The binder covers a helical surface of a YCII-related domain-containing protein from Bacillales, where a phenylalanine and several alanines form a nonpolar patch among arginines and glutamates.

Target sequence: MRFMLLVKATGCSEAGVPHSREHRFAKEASLASMAEAGVLLAAERLQPSSGGIRMAFSPEGEPELECGPFPADSWLLAEYLVIESESMEEAIGWARRIPAPGGCERMEVELRRLEDKAHGPRNIGLENDLALQLGMLRQD

Starting minibinder, 63 residues: LSMLELDLIGAKETVAAGERVYASKEANSGLYSEGEMREVRLEFPDFLASMKRKIESLERKLQ

Folding the sequences together gives this model.
Amino acid sequence: MRFMLLVKATGCSEAGVPHSREHRFAKEASLASMAEAGVLLAAERLQPSSGGIRMAFSPEGEPELECGPFPADSWLLAEYLVIESESMEEAIGWARRIPAPGGCERMEVELRRLEDKAHGPRNIGLENDLALQLGMLRQD
Amino acid sequence: LSMLELDLIGAKETVAAGERVYASKEANSGLYSEGEMREVRLEFPDFLASMKRKIESLERKLQ
Repeated sequence: MRFMLLVKATGCSEAGVPHSREHRFAKEASLASMAEAGVLLAAERLQPSSGGIRMAFSPEGEPELECGPFPADSWLLAEYLVIESESMEEAIGWARRIPAPGGCERMEVELRRLEDKAHGPRNIGLENDLALQLGMLRQD
Repeated sequence: LSMLELDLIGAKETVAAGERVYASKEANSGLYSEGEMREVRLEFPDFLASMKRKIESLERKLQ
């Protein structure tokens, strides 16, 4: 089963305020533990919504475009992870490894199961690229 | 396993992975700027120590 962890944006992330060094180290260690266990399929951070576009499609017309920034009180994504685990309970265990933010900001993470792919093997190339992005160097 | 037991396992694995991340950064310091390596050398050990204190706290709760 594949799950997505959806990390909600905060006022700080939308303002481009960097995380503390302690939080960055904790994040790196937690993601490394997931990657070493073979469960981390993807992890990406988004730019603030000021560079984003919303497109609203309707059956009768061209899509309507709205440029960011978007209100911080709306549901905005700051980061996502894709993990593979055997159950929702196991996926919750992995999600609990995400470090809490330093300071006064509340962090929300939504855990959602991805739809199953039809038939076929996993994308091995994507998995290797993710391991390299996390600094897990191969020495030949 | 209880939630506390799972958190303890997770914290131990995170510390072990963090120690390997630190060792890898030192072994490959040429891939990082001098500023990045200074930050790592000054602060990463303190982060690892704080995680080990969290592990001790979780172990105490499980007694």

All structures and outcomes are computed rather than measured, with the effect of each mutation inferred from the predicted interface.

From helix 2 of the binder, Phe44 and Phe47 meet the patch around target Phe25, while Glu39 and Glu43 form salt bridges with nearby target arginines. Helix 1 rests Thr14 and Ala17 on small target side chains. Its Asp7, Glu13, Arg20 and Lys25 pair with target Arg96, Arg97, Glu36 and Glu28, respectively. Each candidate is made from, and compared with, the best design so far, termed the baseline.

Predicted affinity for the R20Q+E39K candidate falls steeply. In the baseline, binder Arg20 pairs with target Glu36, and binder Glu39 with target Arg21 and Arg24. Glutamine removes the first charge, and lysine reverses the second next to the arginines, which plausibly causes repulsion. The candidate cannot be placed reliably on the target, and the share of each mutation is unresolved.

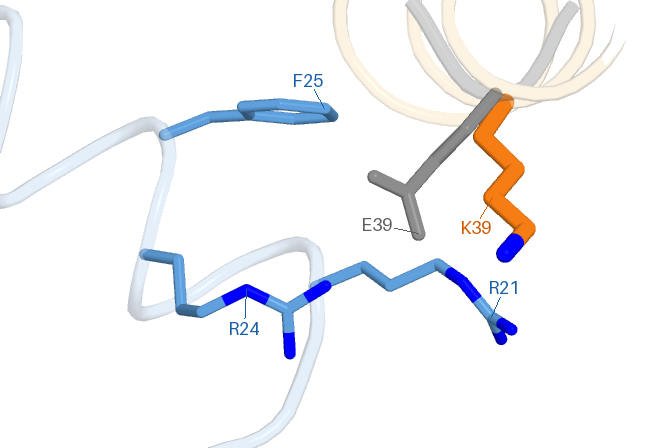
E39K is shown with target Arg21, Arg24 and Phe25, with the old side chain in gray, the new one in orange and target residues in blue. The close-ups each come from a single predicted structure, whose polar contacts are dashed; only those that persist from model to model count as bonds in the text.

With E19K+S50A, the binder likely ranks above the baseline in predicted binding. Position 19, on helix 1, has no consistent target contact as either residue. On helix 2, Ser50 only grazes target Glu22, whereas Ala50 packs against it, perhaps because a methyl group suits the aliphatic part of the glutamate. Binder Thr14, Val21 and Leu42 gain contact with target Ser30, Phe25 and Arg21, respectively, although binder Glu13 and Glu39 lose some packing and Glu43 loses its salt bridge to target Arg21. Neither mutation is tested alone, and both enter the baseline.

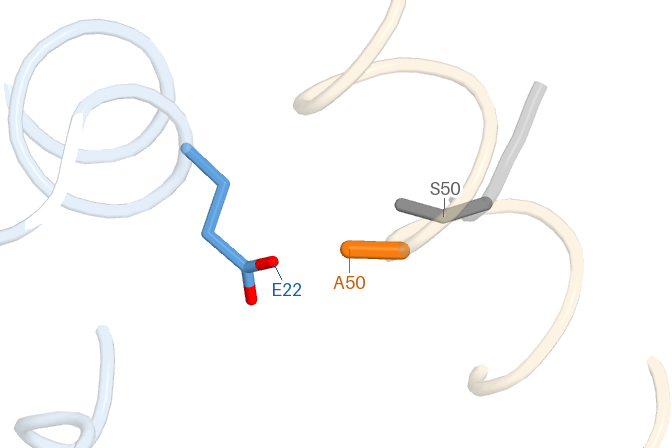
S50A is shown with target Glu22.

Were the binder to take on E39Y, the expected result would be weaker binding. Glu39 forms salt bridges with target Arg21 and Arg24, but the neutral tyrosine makes no lasting contact. New packing of binder Glu13 against target Arg97 apparently does not compensate. This basic part of the target seems to favor a carboxylate, and Glu39 is retained.

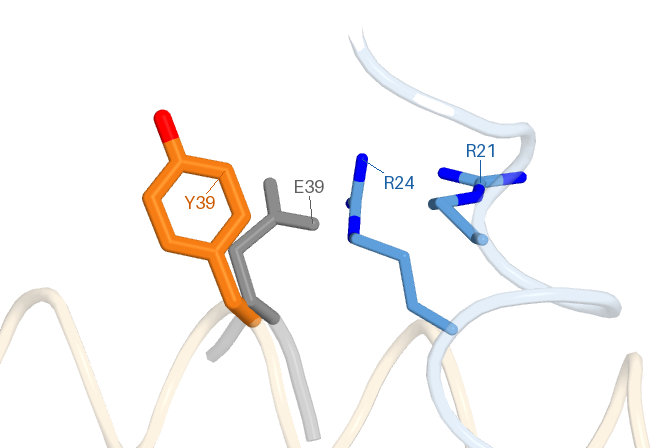
E39Y is shown with target Arg21 and Arg24.

Between T14S+E43R and the baseline, the predicted advantage lies heavily with the baseline. Binder Thr14 rests on target Ala29 and Ser30, while binder Glu43 lies against target Arg21 and Phe25 and pairs with Arg24. The candidate has no dependable placement. An arginine facing arginines is a reasonable suspect, but loss of the threonine methyl group may also contribute.

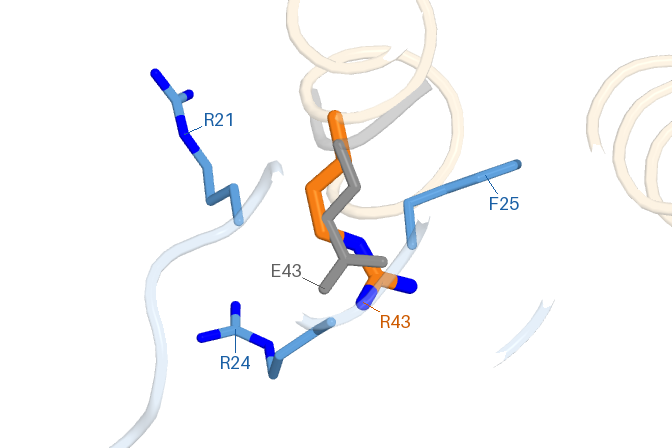
E43R is shown with target Arg21, Arg24 and Phe25.

Consider R20N+R53Y, which has little effect on modelled binding. The short, neutral Asn20 only brushes target Glu36, where Arg20 makes a salt bridge. On helix 2, Tyr53 gives up the marginal contact of Arg53 with target Glu22. Binder Glu13 also gains packing against target Arg97. The salt bridge to Glu36 appears dispensable in this combination, and the baseline stands.

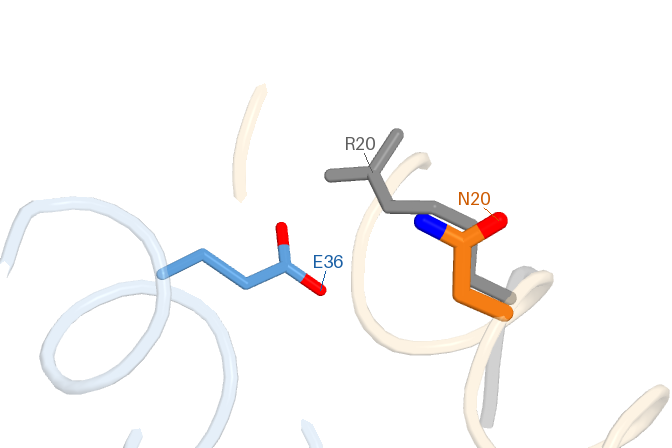
R20N is shown with target Glu36.

Computed affinity after D7E+T14L is essentially unchanged. On helix 1, Glu7 loses the salt bridge that Asp7 makes with target Arg96, while Leu14 covers target Ala29 and Ser30 as threonine does. Binder Ala17 loses its packing against target Ala32 and Ser33, as does binder Phe47 against target Ala29, possibly because the bulkier leucine holds them away. Neither mutation is kept.

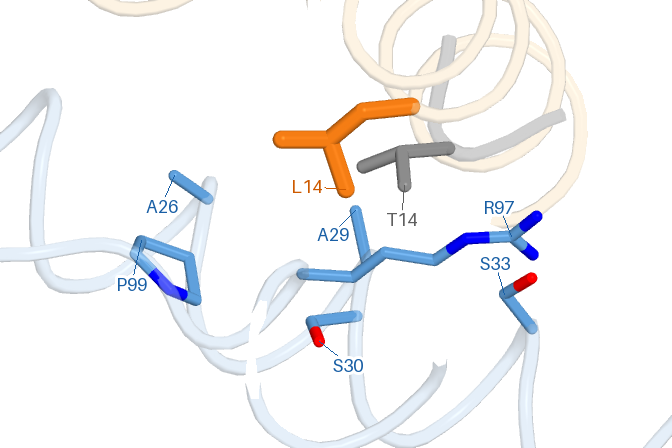
T14L is shown with nearby target residues, including Ala29, Ser30 and Ser33.

Predicted affinity for the S24D candidate stays about level. Neither serine nor aspartate at this helix 1 position engages the target consistently, so the added charge presumably has little to act on. Binder Glu13 picks up packing against target Arg97 without evident benefit, and Ser24 remains.

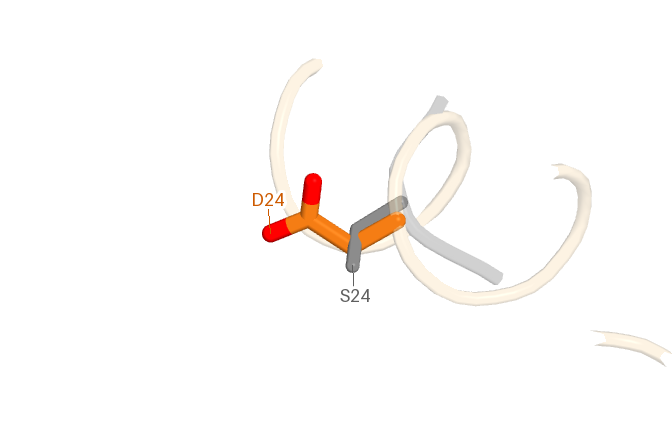
S24D is shown, with no target residue near enough to draw.

With D7E alone, the binder is predicted to rank far below the baseline. Asp7 forms a salt bridge with target Arg96, whereas Glu7 scarcely contacts it. The charge is conserved, which suggests that the extra methylene group spoils the geometry of the pair. Because D7E+T14L ties with this same baseline, Leu14 appears to offset the cost, although the contacts do not show how.

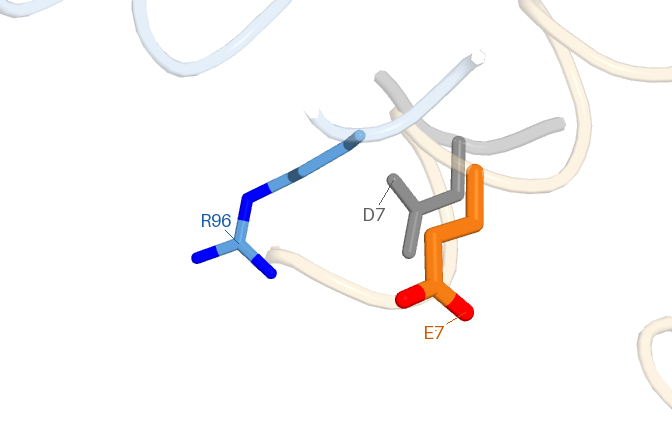
D7E is shown with target Arg96.

Introducing F44A+F47E would bring a large predicted loss of binding. Both binder phenylalanines lie against target Phe25, and Phe47 also covers target Ala26 and Ala29. Alanine removes one ring, and glutamate replaces the other with a charge that is costly to bury on a nonpolar surface. No reliable binding mode emerges, consistent with loss of the hydrophobic center of the interface, though the two effects cannot be separated.

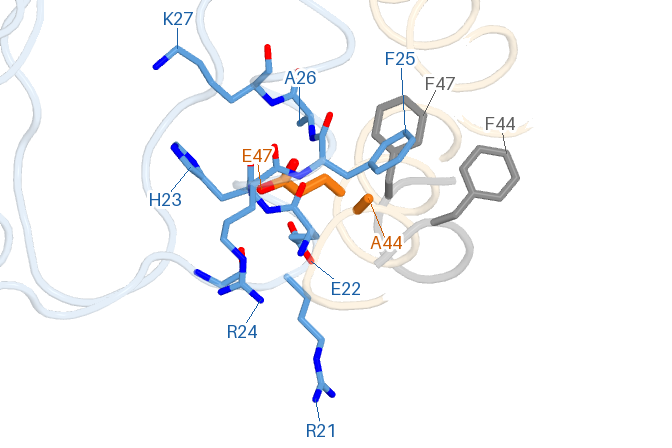
F44A+F47E is superimposed on the baseline pose, near target residues including Phe25 and Ala26.

In P45A versus the baseline, the computed advantage goes to the candidate. Neither residue holds a contact with the target, so the effect is probably indirect. Proline lacks a backbone amide hydrogen and tends to distort helices, and alanine may let helix 2 present its side chains more regularly. Binder Glu43 gains packing against target Arg24 and binder Asp46 against target Arg21, while binder Thr14 loses that with target Ser30. P45A joins E19K+S50A in the baseline.

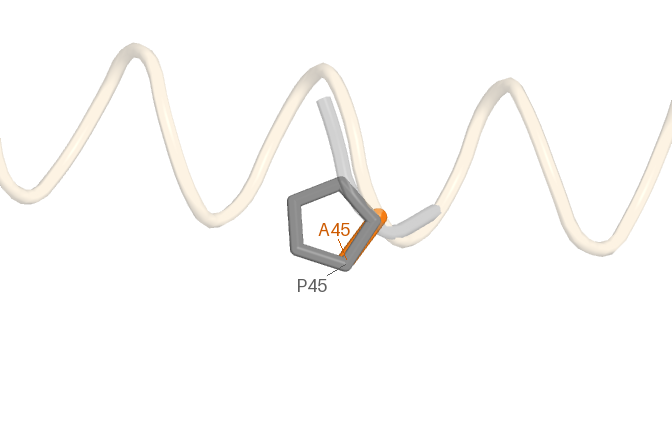
P45A is shown, with no target residue near enough to draw.

Turning to D46E, predicted binding hardly changes. Asp46, on helix 2, sits against target Arg21 and Glu22. The longer Glu46 keeps that packing and adds a salt bridge with Arg21. The attraction may be balanced by the cost of desolvating and ordering a more flexible side chain. Asp46 is retained.

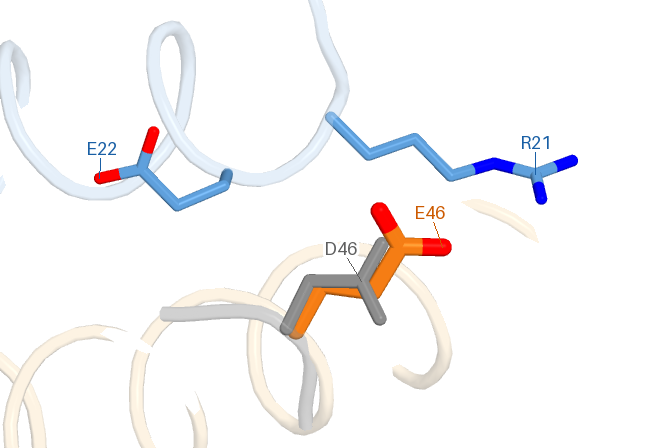
D46E is shown with target Arg21 and Glu22.

Modelled affinity after D7E+E13I is greatly reduced. Glu7 again fails to pair with target Arg96, and Ile13 offers target Arg97 only packing in place of the Glu13 salt bridge. Binder Thr14, Ala17 and Glu43 also lose packing against target Ala29, Ala32 and Arg24, respectively, suggesting a wider loosening. D7E alone is similarly damaging in the previous baseline, so the role of E13I is uncertain.

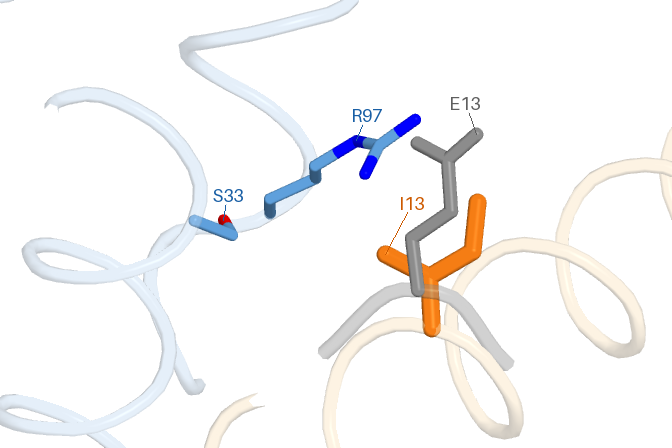
E13I is shown with target Ser33 and Arg97.

Predicted affinity for the M3Y+Y22F candidate remains much the same. Near the start of helix 1, Tyr3 preserves the contact of Met3 with target Arg96 and extends to target Ile92. Binder residue 22 only skims target Phe25, with or without its hydroxyl. Binder Glu13 and Thr14 gain packing against target Arg97 and Ser30. The contacts do not explain why this broader coverage brings no benefit, and the mutations are not adopted.

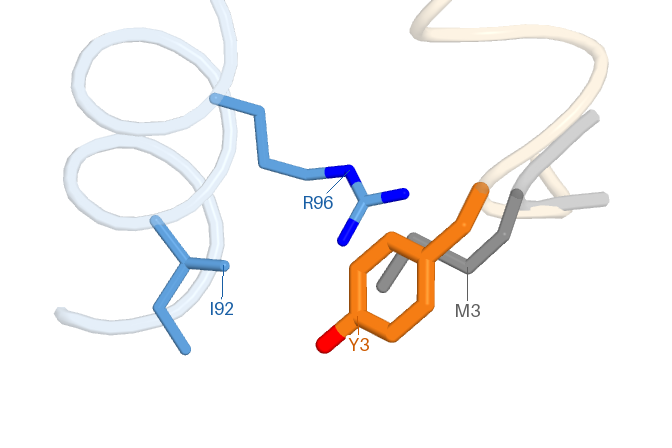
M3Y is shown with target Ile92 and Arg96.

With E43W+F47L, the binder is expected to fall far beneath the baseline. Tryptophan removes the Glu43 carboxylate that pairs with target Arg24 and adds bulk beside target Arg21 and Phe25. Leucine replaces the ring that spans target Phe25, Ala26 and Ala29. The modelled complex is too uncertain to yield new contacts, and either mutation could be responsible.

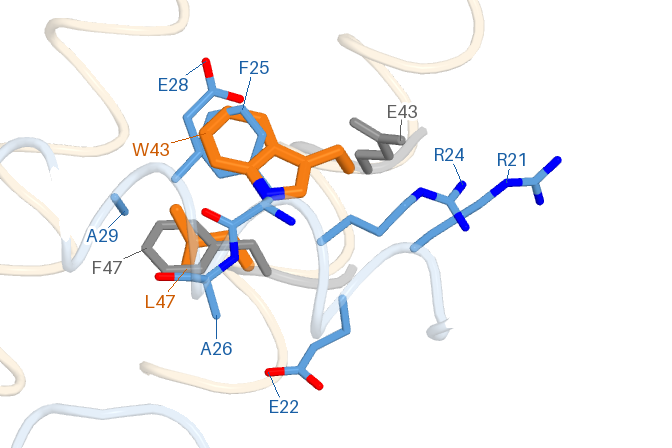
E43W+F47L is superimposed on the baseline pose, near target residues including Arg21, Arg24, Phe25 and Ala29.

Were the binder to carry F44Y+F47N, the predicted result would be a severe loss of binding. Tyr44 keeps a ring but adds a hydroxyl at a position facing target Phe25, and Asn47 offers a small polar amide to the patch that Phe47 covers. The candidate finds no well-defined position on the target. Poorer nonpolar coverage is the likely cause, but this pair does not show whether Tyr44 alone is tolerated.

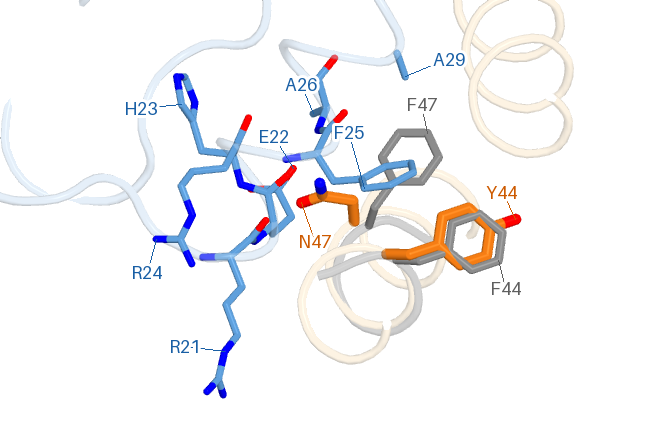
F44Y+F47N is superimposed on the baseline pose, near target residues including Phe25, Ala26 and Ala29.

Comparing F47L with the baseline, predicted binding favors the baseline by a wide margin. The packing of Phe47 across target Phe25, Ala26 and Ala29 gives way to a complex with no trustworthy arrangement. Leucine is also hydrophobic, so the position seems to need the reach and flat face of an aromatic ring. This mutation could by itself account for the E43W+F47L result, leaving the effect of Trp43 unknown.

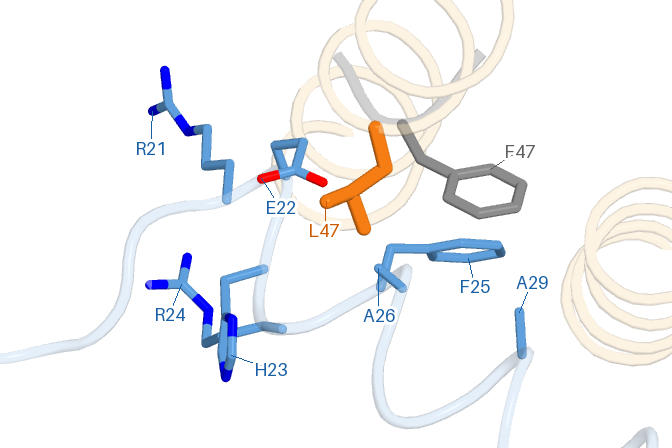
F47L is superimposed on the baseline pose, near target residues including Phe25, Ala26 and Ala29.

As for F47W, it leaves computed binding about where it is. Trp47 covers target Phe25, Ala26 and Ala29 as phenylalanine does, supporting the inference that this site needs an aromatic ring. Binder Tyr22 gains packing against target Phe25, while binder Val21 loses its packing against target Glu28 and binder Glu43 approaches the like charge of that glutamate. These shifts may cancel, and Phe47 stays.

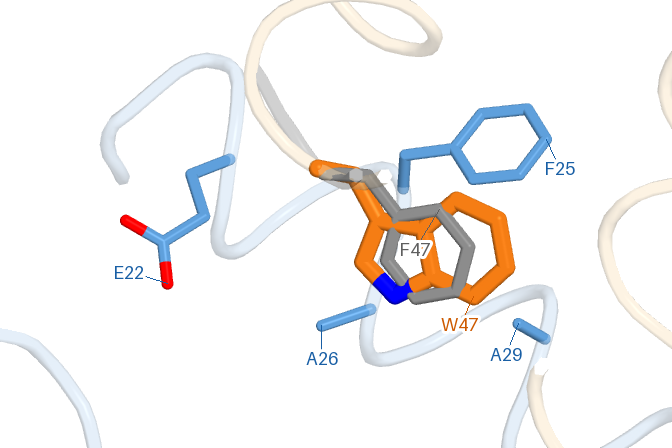
F47W is shown with target Glu22, Phe25, Ala26 and Ala29.

The best design overall carries E19K+P45A+S50A. Its interface is modelled with confidence, and its predicted binding is far better than that of the starting design.

Final sequence: LSMLELDLIGAKETVAAGKRVYASKEANSGLYSEGEMREVRLEFADFLAAMKRKIESLERKLQ

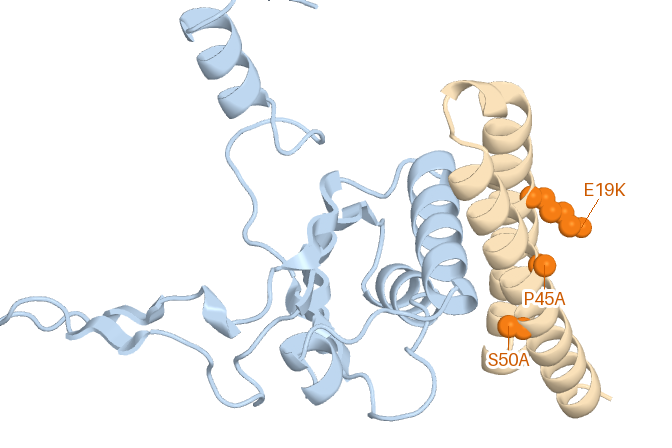
The final complex is shown with the target in pale blue, the binder in pale orange and the side chains changed by E19K+P45A+S50A as orange spheres.

The predictions favor a binder that covers target Phe25, Ala26 and Ala29 with an aromatic ring at position 47. Phenylalanine and tryptophan both serve, whereas leucine does not, and the double mutants with a polar residue there fare as poorly. Binder Phe44 shares the contact with Phe25, although it is never varied alone.

Around this patch, the predictions favor acidic side chains facing the target arginines: binder Glu39 and probably Glu43 beside Arg21 and Arg24, and binder Asp7 opposite Arg96. Tyrosine at 39 is best avoided, as probably are positive charges at 39 and 43, and glutamate at 7 is tolerated only alongside Leu14 among these candidates. Binder Glu13 and Lys25 also pair with target Arg97 and Glu28, but their individual value is untested. Salt bridges from binder positions 20 and 46 seem to matter little.

Finally, the predictions favor alanine over proline at binder position 45, within the helix that carries the aromatic residues, and alanine at 50 against target Glu22, a gain seen together with Lys19.